Nanobody design against a Thermus VapC ribonuclease

The binder covers a mostly helical surface on a VapC toxin family PIN domain ribonuclease from Thermus. Leucines and a tryptophan form an oily patch there, bordered by lysines, glutamines and acidic residues. The structures and binding effects described here are all predicted by computation, and none has been measured.

Target sequence: MTALDTGFFLRLLEGHEGAKAKWQALVEGEEGLVSGLSLVELLRLGLKGALARQDAELLLKAIPAVCRVVWPDWGIGERAARLSHGLHLPLVDALILATALSANPLSCQHGSPSSDPADP

Starting nanobody sequence: QVQLQESGGGLVQAGGSLRLSCAASGHTSILKTMGWFRQAPGKEREFVGAIHLNVGYTSYADSVKDRFTISRDNAKNTVYLEMNNLKPEDTAVYYCAAARESLIGILEPEDFDYWGQGTQVTVSS

Co-folded model of the target and the binder:
Amino acid sequence: MTALDTGFFLRLLEGHEGAKAKWQALVEGEEGLVSGLSLVELLRLGLKGALARQDAELLLKAIPAVCRVVWPDWGIGERAARLSHGLHLPLVDALILATALSANPLSCQHGSPSSDPADP
Amino acid sequence: QVQLQESGGGLVQAGGSLRLSCAASGHTSILKTMGWFRQAPGKEREFVGAIHLNVGYTSYADSVKDRFTISRDNAKNTVYLEMNNLKPEDTAVYYCAAARESLIGILEPEDFDYWGQGTQVTVSS
């Protein structure tokens, strides 16, 4: 199972070959995990005009159709607070990381969260 | 600067299947969405379906949903329309279209920047 952050989807929209290859593998049945907070970030980017609205709408429909979307609960929130403090991560990045770790603690060591996912 | 060429049209009996192809050539790196429209005699062009070339997200008109499948082969710059369980009302000229924008949902002809010349599909009973 692969955890995917907001930056991955921005690269996918731009047609980066590595992102397209990973996405195709997920479409073909590999398991992917996305924090619901990444959907919130993508929506906000579209509302601010930093991302074309059609691109944001596309991702908001495509991601839940291909990936498992996990929303933080209190347990994830508590873990995120400790990660944010201990690793000096922005809180949103810590929430995304904690969400990934809670869904699959054995395999969610792969990526650091994007430190500034709001920036395209 | 972008050219689209459809192929695979023909005559088929009701209940049969056909696969249309649309090959894109020229400056294809600017394209984000490709799709299919059809036009029966005396009618306006109607949307059939579309696919996002980078994400693979597909949209279909209700009349063809579950019978038609759109797929892409980005290495060949080609989009396919696989038509199954064809009905006489599917008889039309089928047009390939392409856009530089990401498009989703039920689309209109004016949303697209480039057009093929069309290929005839005839479904007989």
């Amino acid at each position: 199972m692969t955890a995917l952050d907001t930056g991955f989807f921005l690269r996918l929209l731009e047609g980066h070959e590595g992102a397209k290859a990973k996405w195709q593998a997920l479409v073909e049945g590999e398991e992917g995990l996305v924090s619901g907070l990444s959907l919130v970030e993508l929506l906000r980017l579209g509302l601010k005009g930093a991302l074309a609205r059609q691109d944001a709408e596309l991702l908001l429909k495509a991601i839940p159709a291909v990936c498992r979307v996990v929303w933080p609960d209190w347990g994830i929130g508590e873990r995120a607070a400790r990660l944010s403090h201990g690793l000096h991560l922005p809180l949103v990045d810590a929430l995304i990381l904690a969400t990934a770790l809670s869904a699959n603690p054995l395999s969610c060591q792969h990526g650091s969260p994007s430190s500034d996912p709001a920036d395209p | 600067q972008v050219q689209l060429q459809e192929s695979g049209g023909g005559l088929v009996q009701a209940g049969g299947s056909l696969r249309l192809s649309c090959a894109a050539s020229g400056h294809t790196s600017i394209l984000k969405t490709m799709g299919w429209f059809r036009q029966a005699p005396g009618k306006e062009r109607e949307f059939v379906g579309a696919i996002h070339l980078n994400v693979g997200y597909t949209s279909y008109a209700d009349s063809v949903k579950d019978r038609f499948t759109i797929s892409r082969d980005n290495a060949k710059n080609t989009v396919y329309l696989e038509m199954n369980n064809l009905k006489p009302e599917d008889t039309a000229v089928y047009y390939c279209a392409a856009a530089r924008e990401s498009l989703i949902g039920i689309l209109e002809p004016e949303d697209f920047d480039y057009w093929g010349q069309g290929t005839q599909v005839t479904v007989s009973s």

Residues are numbered sequentially along each chain, without an antibody numbering scheme. In the starting model, the binder's CDR2 sets His52, Val55 and Tyr57 against target Leu58, while its Asn54 reaches target Leu13 and Lys20. CDR1 Lys32 forms a salt bridge with target Asp55, which also takes a hydrogen bond from CDR3 Ser102, and CDR3 Ile104 lies along target Glu57, Leu58 and Lys61. Each design adds mutations to the reference, the best design so far, and is compared with it.

Design 1. Serine 102 to threonine and leucine 107 to alanine, both in CDR3, give a higher predicted affinity. Thr102 keeps serine's hydrogen bond to target Asp55 and adds packing against Gln54, Asp55 and Leu58, while binder Ile104 also gains contact with Gln54. Position 107 makes no lasting target contact with either side chain. Threonine's extra methyl group is a plausible source of the gain, though the two mutations are not tested separately. Both enter the reference.

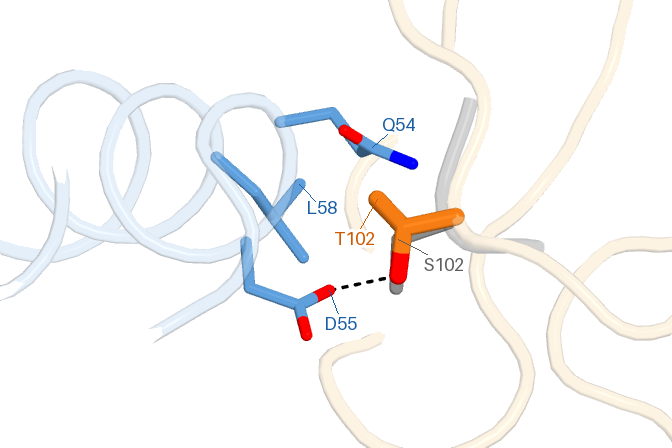
Serine 102 to threonine beside target Gln54, Asp55 and Leu58, with the old side chain gray, the new one orange and target residues blue. These views use one predicted model apiece and draw its polar contacts as dashes; some don't hold up in repeat predictions, and the text doesn't count them.

Design 2. Asparagine 54 to glutamate in CDR2, with threonine 102 back to serine, is predicted to destabilize the complex greatly. No reliable binding mode emerges, so the new contacts are unknown. In the reference, Asn54 hydrogen-bonds to the backbone of target Leu13 and rests against Lys20. Glutamate cannot donate such a bond and may put charge beside a hydrophobic surface, while serine probably gives up threonine's packing. The reference stays.

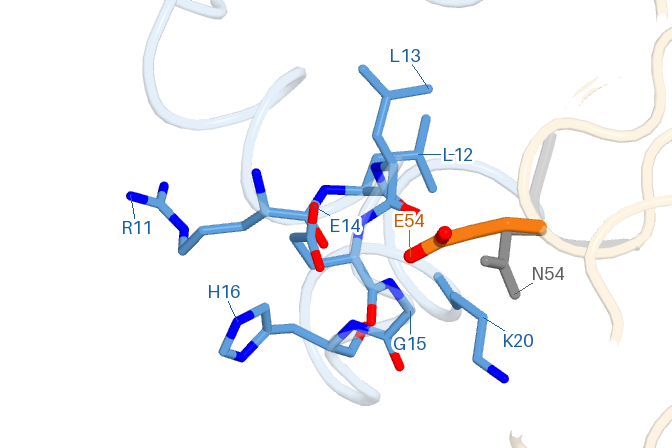
Asparagine 54 to glutamate, overlaid on the earlier design's pose near target Leu13, Gly15 and Lys20.

Design 3. With histidine 52 to threonine, asparagine 54 to isoleucine and threonine 102 to lysine, predicted affinity is far lower. The binder's placement becomes uncertain. The mutations remove a ring that lies on target Leu58 and the groups that hydrogen-bond to Leu13 and Asp55. Lysine could in principle pair with Asp55, but may be too long for this position. The loss cannot be assigned to any one mutation, and none is kept.

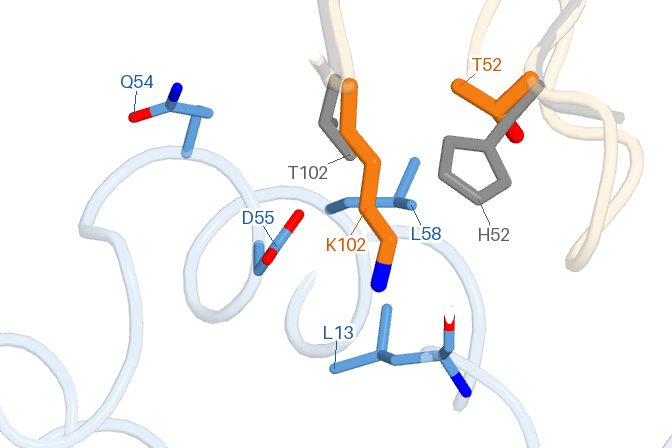
Threonine 102 to lysine and histidine 52 to threonine, superimposed on the earlier pose with target Leu13, Gln54, Asp55 and Leu58.

Design 4. Asparagine 54 to histidine, threonine 102 to serine and CDR3 glutamate 108 to arginine together lower predicted affinity sharply. Again the model finds no dependable arrangement. Binder Glu108 has no stable target contact in the reference, so the more direct suspects are the altered side chain beside target Leu13 and Lys20 and the lost methyl group at 102. An indirect effect of the charge reversal is also possible. The design is set aside.

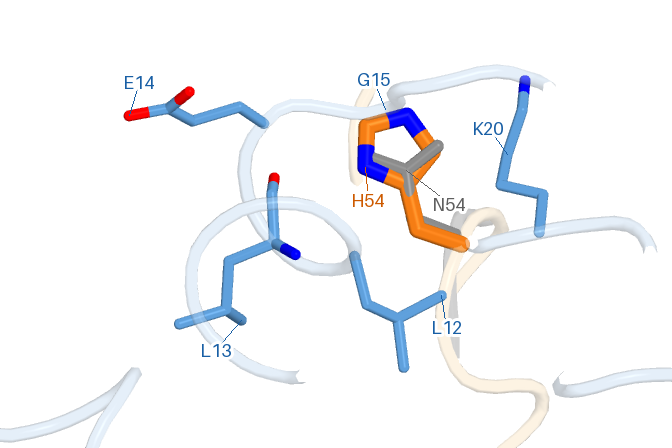
Asparagine 54 to histidine near target Leu13, Gly15 and Lys20.

Design 5. Isoleucine 104 to leucine leaves predicted affinity about the same. Leucine still lies against target Glu57, Leu58 and Lys61, and a backbone hydrogen bond to Gln54 replaces the packing on that residue. Binder Tyr57 loses its contact with target Ala62. This stretch of helix seems to accept either shape of a medium-sized hydrophobic side chain. The reference keeps isoleucine.

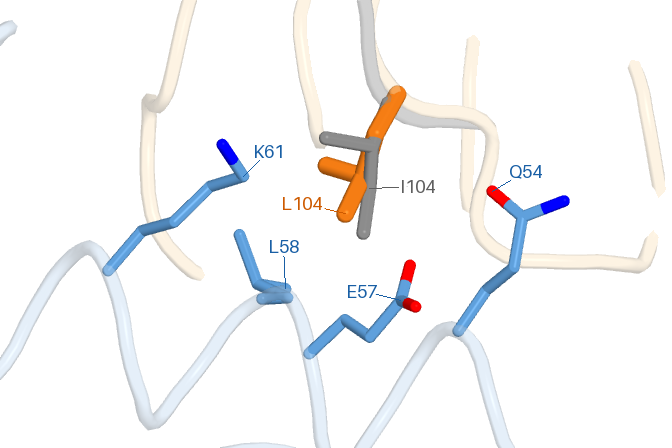
Isoleucine 104 to leucine alongside target Gln54, Glu57, Leu58 and Lys61.

Design 6. Histidine 52 to valine alone is predicted to destabilize the complex severely. His52 rests on target Leu58, whereas the valine variant has no well-defined docking position. Valine is more hydrophobic, so an oily side chain is evidently not enough here. Histidine's reach, its flat ring or its support of CDR2 may be what matters, and it stays.

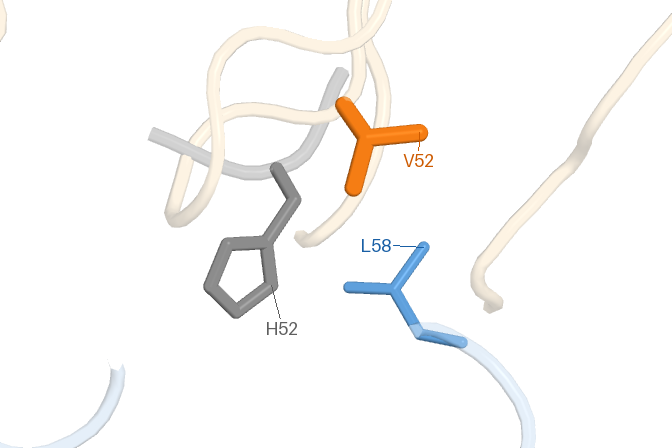
Histidine 52 to valine next to target Leu58.

Design 7. For threonine 102 to valine, predicted affinity falls a long way. The variant cannot be placed on the target with confidence. Valine has almost threonine's shape, but a methyl replaces the hydroxyl that bonds to target Asp55. This close comparison suggests that the hydrogen bond is important and that packing alone cannot replace it. Threonine is retained.

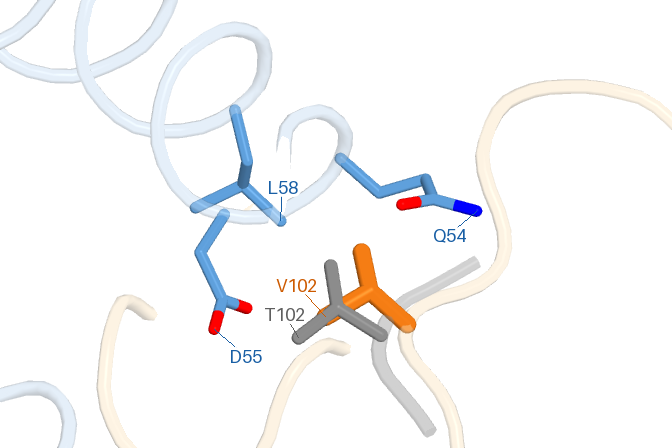
Threonine 102 to valine with target Gln54, Asp55 and Leu58.

Design 8. Threonine 102 to tyrosine gives a much lower predicted affinity. No convincing complex is modelled. Tyrosine has a hydroxyl, but carries it at the end of a bulky ring that probably cannot fit where threonine meets target Gln54, Asp55 and Leu58. The position appears to need its hydroxyl close to the backbone, and the reference is unchanged.

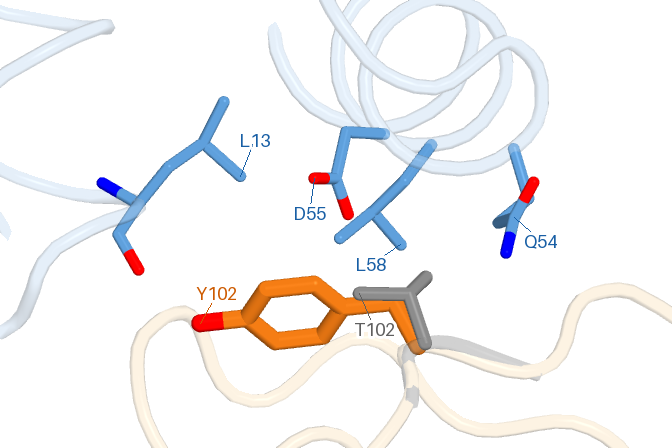
Threonine 102 to tyrosine, laid onto the earlier pose among target Leu13, Gln54, Asp55 and Leu58.

Design 9. Asparagine 54 to phenylalanine is predicted to stabilize the complex. The hydrogen bond to the backbone of target Leu13 disappears, and the ring lies against Leu13, Gly15 and Lys20. Binder Ile104 meanwhile trades packing on target Gln54 for a backbone hydrogen bond. A broad nonpolar ring probably suits the surface formed by a leucine, a glycine and the hydrocarbon part of a lysine. The old bond proves dispensable, so its loss alone is unlikely to explain designs 2 to 4. Phe54 joins the reference.

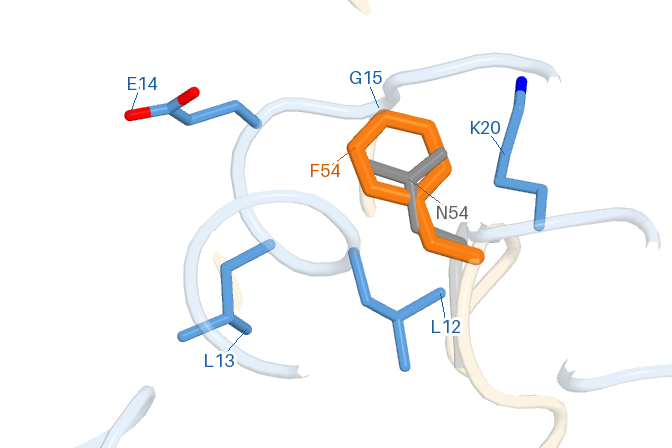
Asparagine 54 to phenylalanine beside target Leu13, Gly15 and Lys20.

Design 10. Predicted affinity is higher with glycine 56 to leucine in CDR2. Glycine has no persistent target contact, whereas leucine reaches Gln24 and Val27, and neighboring binder Val55 gains contact with target Leu59. Framework Arg72 loses a hydrogen bond to target Gln24, and binder Ile104 returns from hydrogen bonding to packing on Gln54. The added hydrophobic coverage appears to outweigh the lost bonds. This design becomes the reference.

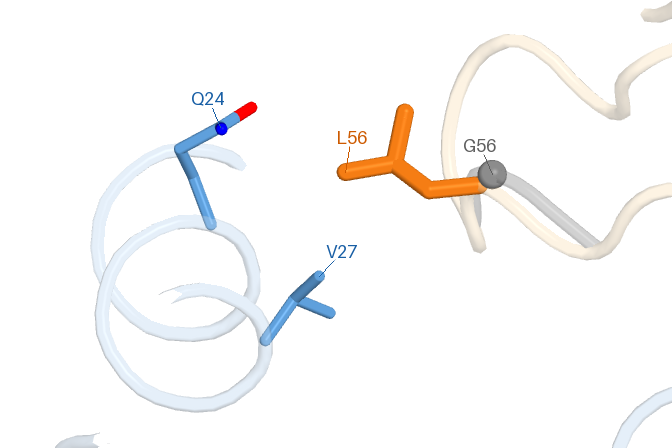
Glycine 56 to leucine with target Gln24 and Val27.

Design 11. Isoleucine 106 to glutamate in CDR3 makes no appreciable difference to predicted affinity. Neither side chain touches the target consistently, which probably explains why so large a chemical change is tolerated. The reference remains design 10.

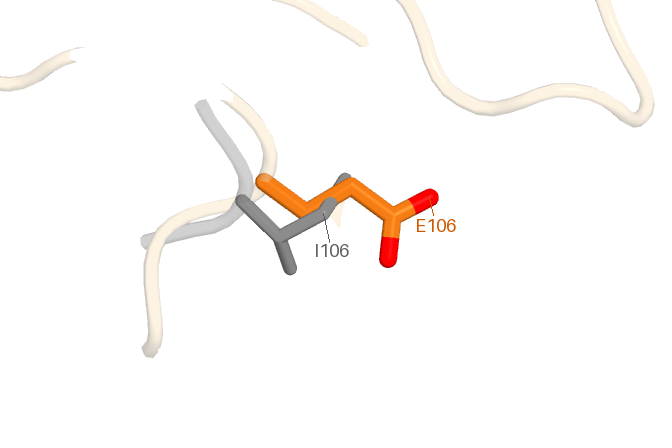
Isoleucine 106 to glutamate, with no target residue near enough to be drawn.

Design 12. Combining lysine 32 to arginine, tyrosine 57 to tryptophan and isoleucine 106 to glutamate raises predicted affinity. Trp57 keeps tyrosine's contacts with target Leu58, Lys61 and Ala62 and extends to Ala65, where the small alanines plausibly leave room for a larger ring. Binder Lys32 by now only grazes target Leu13 and Asp55, and arginine merely brushes Leu13. Glu106 still has no steady contact and was neutral alone. Tryptophan is the likeliest contributor, although it is not isolated. All three mutations are carried forward.

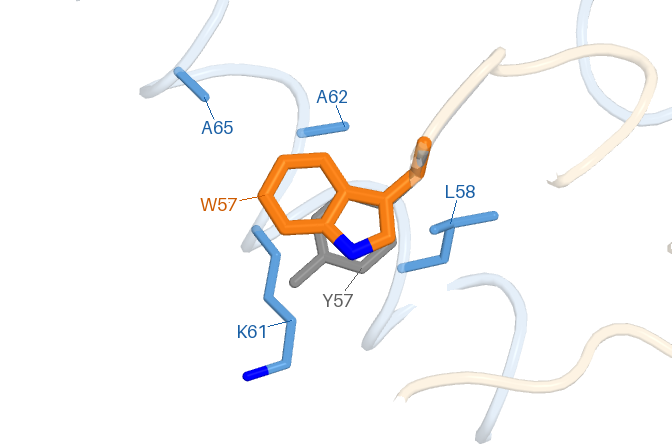
Tyrosine 57 to tryptophan against target Leu58, Lys61, Ala62 and Ala65.

Design 13. After valine 55 to isoleucine, predicted affinity is essentially unchanged. Both residues contact target Leu12, Leu58 and Leu59 and hydrogen-bond through the backbone to Trp23. Isoleucine gains packing on Leu13 but loses it on Trp23, apparently an even exchange within the oily patch. Valine stays in the reference.

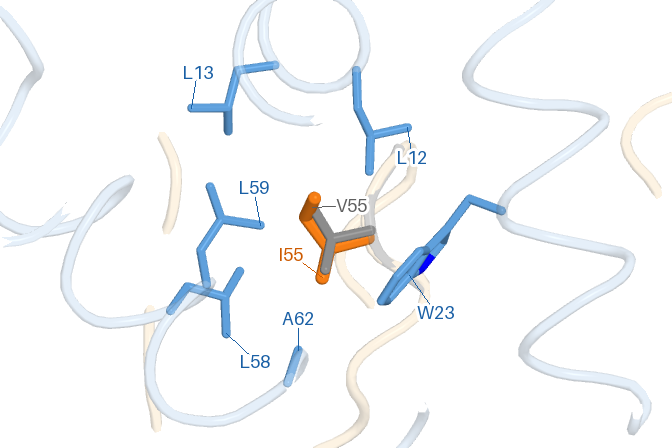
Valine 55 to isoleucine among target Leu12, Leu13, Trp23, Leu58 and Leu59.

Design 14. Phenylalanine 54 to leucine, threonine 102 to isoleucine and isoleucine 104 to asparagine are together predicted to destabilize the complex heavily. Leu54 holds target Leu13 and Lys20 but misses Leu12 and Gly15, which the ring covers in the reference. Ile102 packs against target Asp55 without a hydrogen bond, and Asn104 only skims Lys61 where isoleucine met four residues. Binder Val55 also loses packing on target Leu12 and Trp23. Each loss may contribute, and the design is not kept.

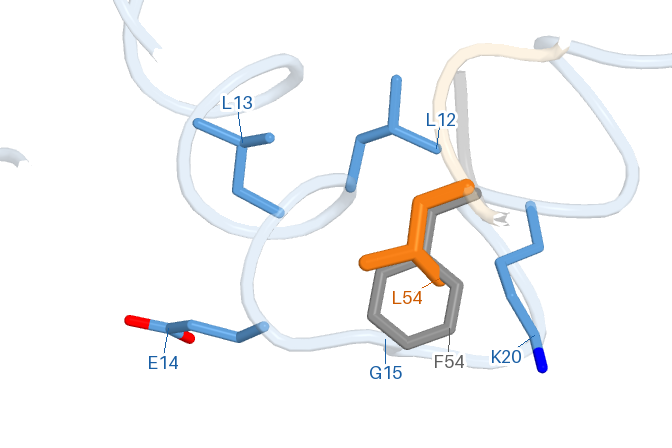
Phenylalanine 54 to leucine near target Leu12, Leu13, Gly15 and Lys20.

Design 15. With histidine 52 to asparagine, valine 55 to arginine and isoleucine 104 to threonine, predicted affinity is far lower. The model settles on no trustworthy orientation. All three original side chains touch target Leu58, and all three replacements are polar. Arginine in particular would bring a long, charged side chain into the leucine-rich patch, though its share of the loss is unknown. The reference stands.

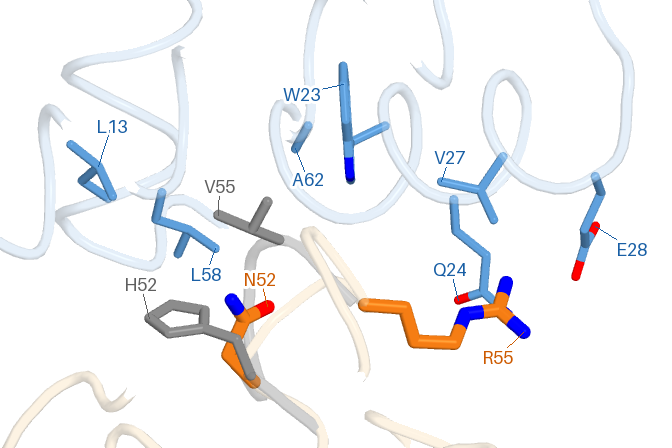
Valine 55 to arginine and histidine 52 to asparagine, overlaid on the earlier pose with target Leu13, Trp23, Val27 and Leu58.

Design 12 is the best overall, with a confidently modelled interface and a predicted affinity far higher than the starting nanobody's. It differs from the start by Arg32, Phe54, Leu56, Trp57, Thr102, Glu106 and Ala107.

Final sequence: QVQLQESGGGLVQAGGSLRLSCAASGHTSILRTMGWFRQAPGKEREFVGAIHLFVLWTSYADSVKDRFTISRDNAKNTVYLEMNNLKPEDTAVYYCAAARETLIGEAEPEDFDYWGQGTQVTVSS

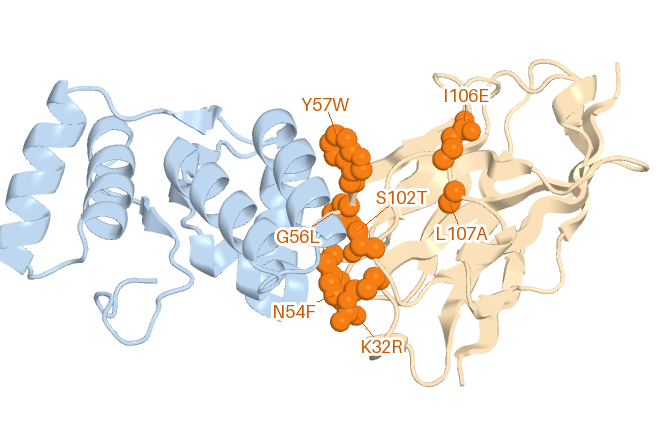
The whole final complex, with the target pale blue, the binder pale orange and the side chains that differ from the start as orange spheres.

The predictions favor a binder that surrounds target Leu58 and covers the neighboring hydrophobic surface with CDR2. They support histidine at 52, phenylalanine at 54 over target Leu13, Gly15 and Lys20, and valine or isoleucine at 55 in the leucine patch. Leucine suits 56, beside target Gln24, and a large aromatic suits 57, probably best tryptophan reaching target Ala65. In CDR3, they favor threonine at 102 for its short hydroxyl-bearing side chain at target Asp55, and isoleucine or leucine at 104. Positions 106 and 107 make no steady contact and appear tolerant.

The predictions argue most directly against valine at 52 and against removing the hydroxyl or adding a bulky ring at 102. They also disfavor charged residues at 54 and 55 and small polar ones at 52 and 104, though that evidence comes only from combined mutations.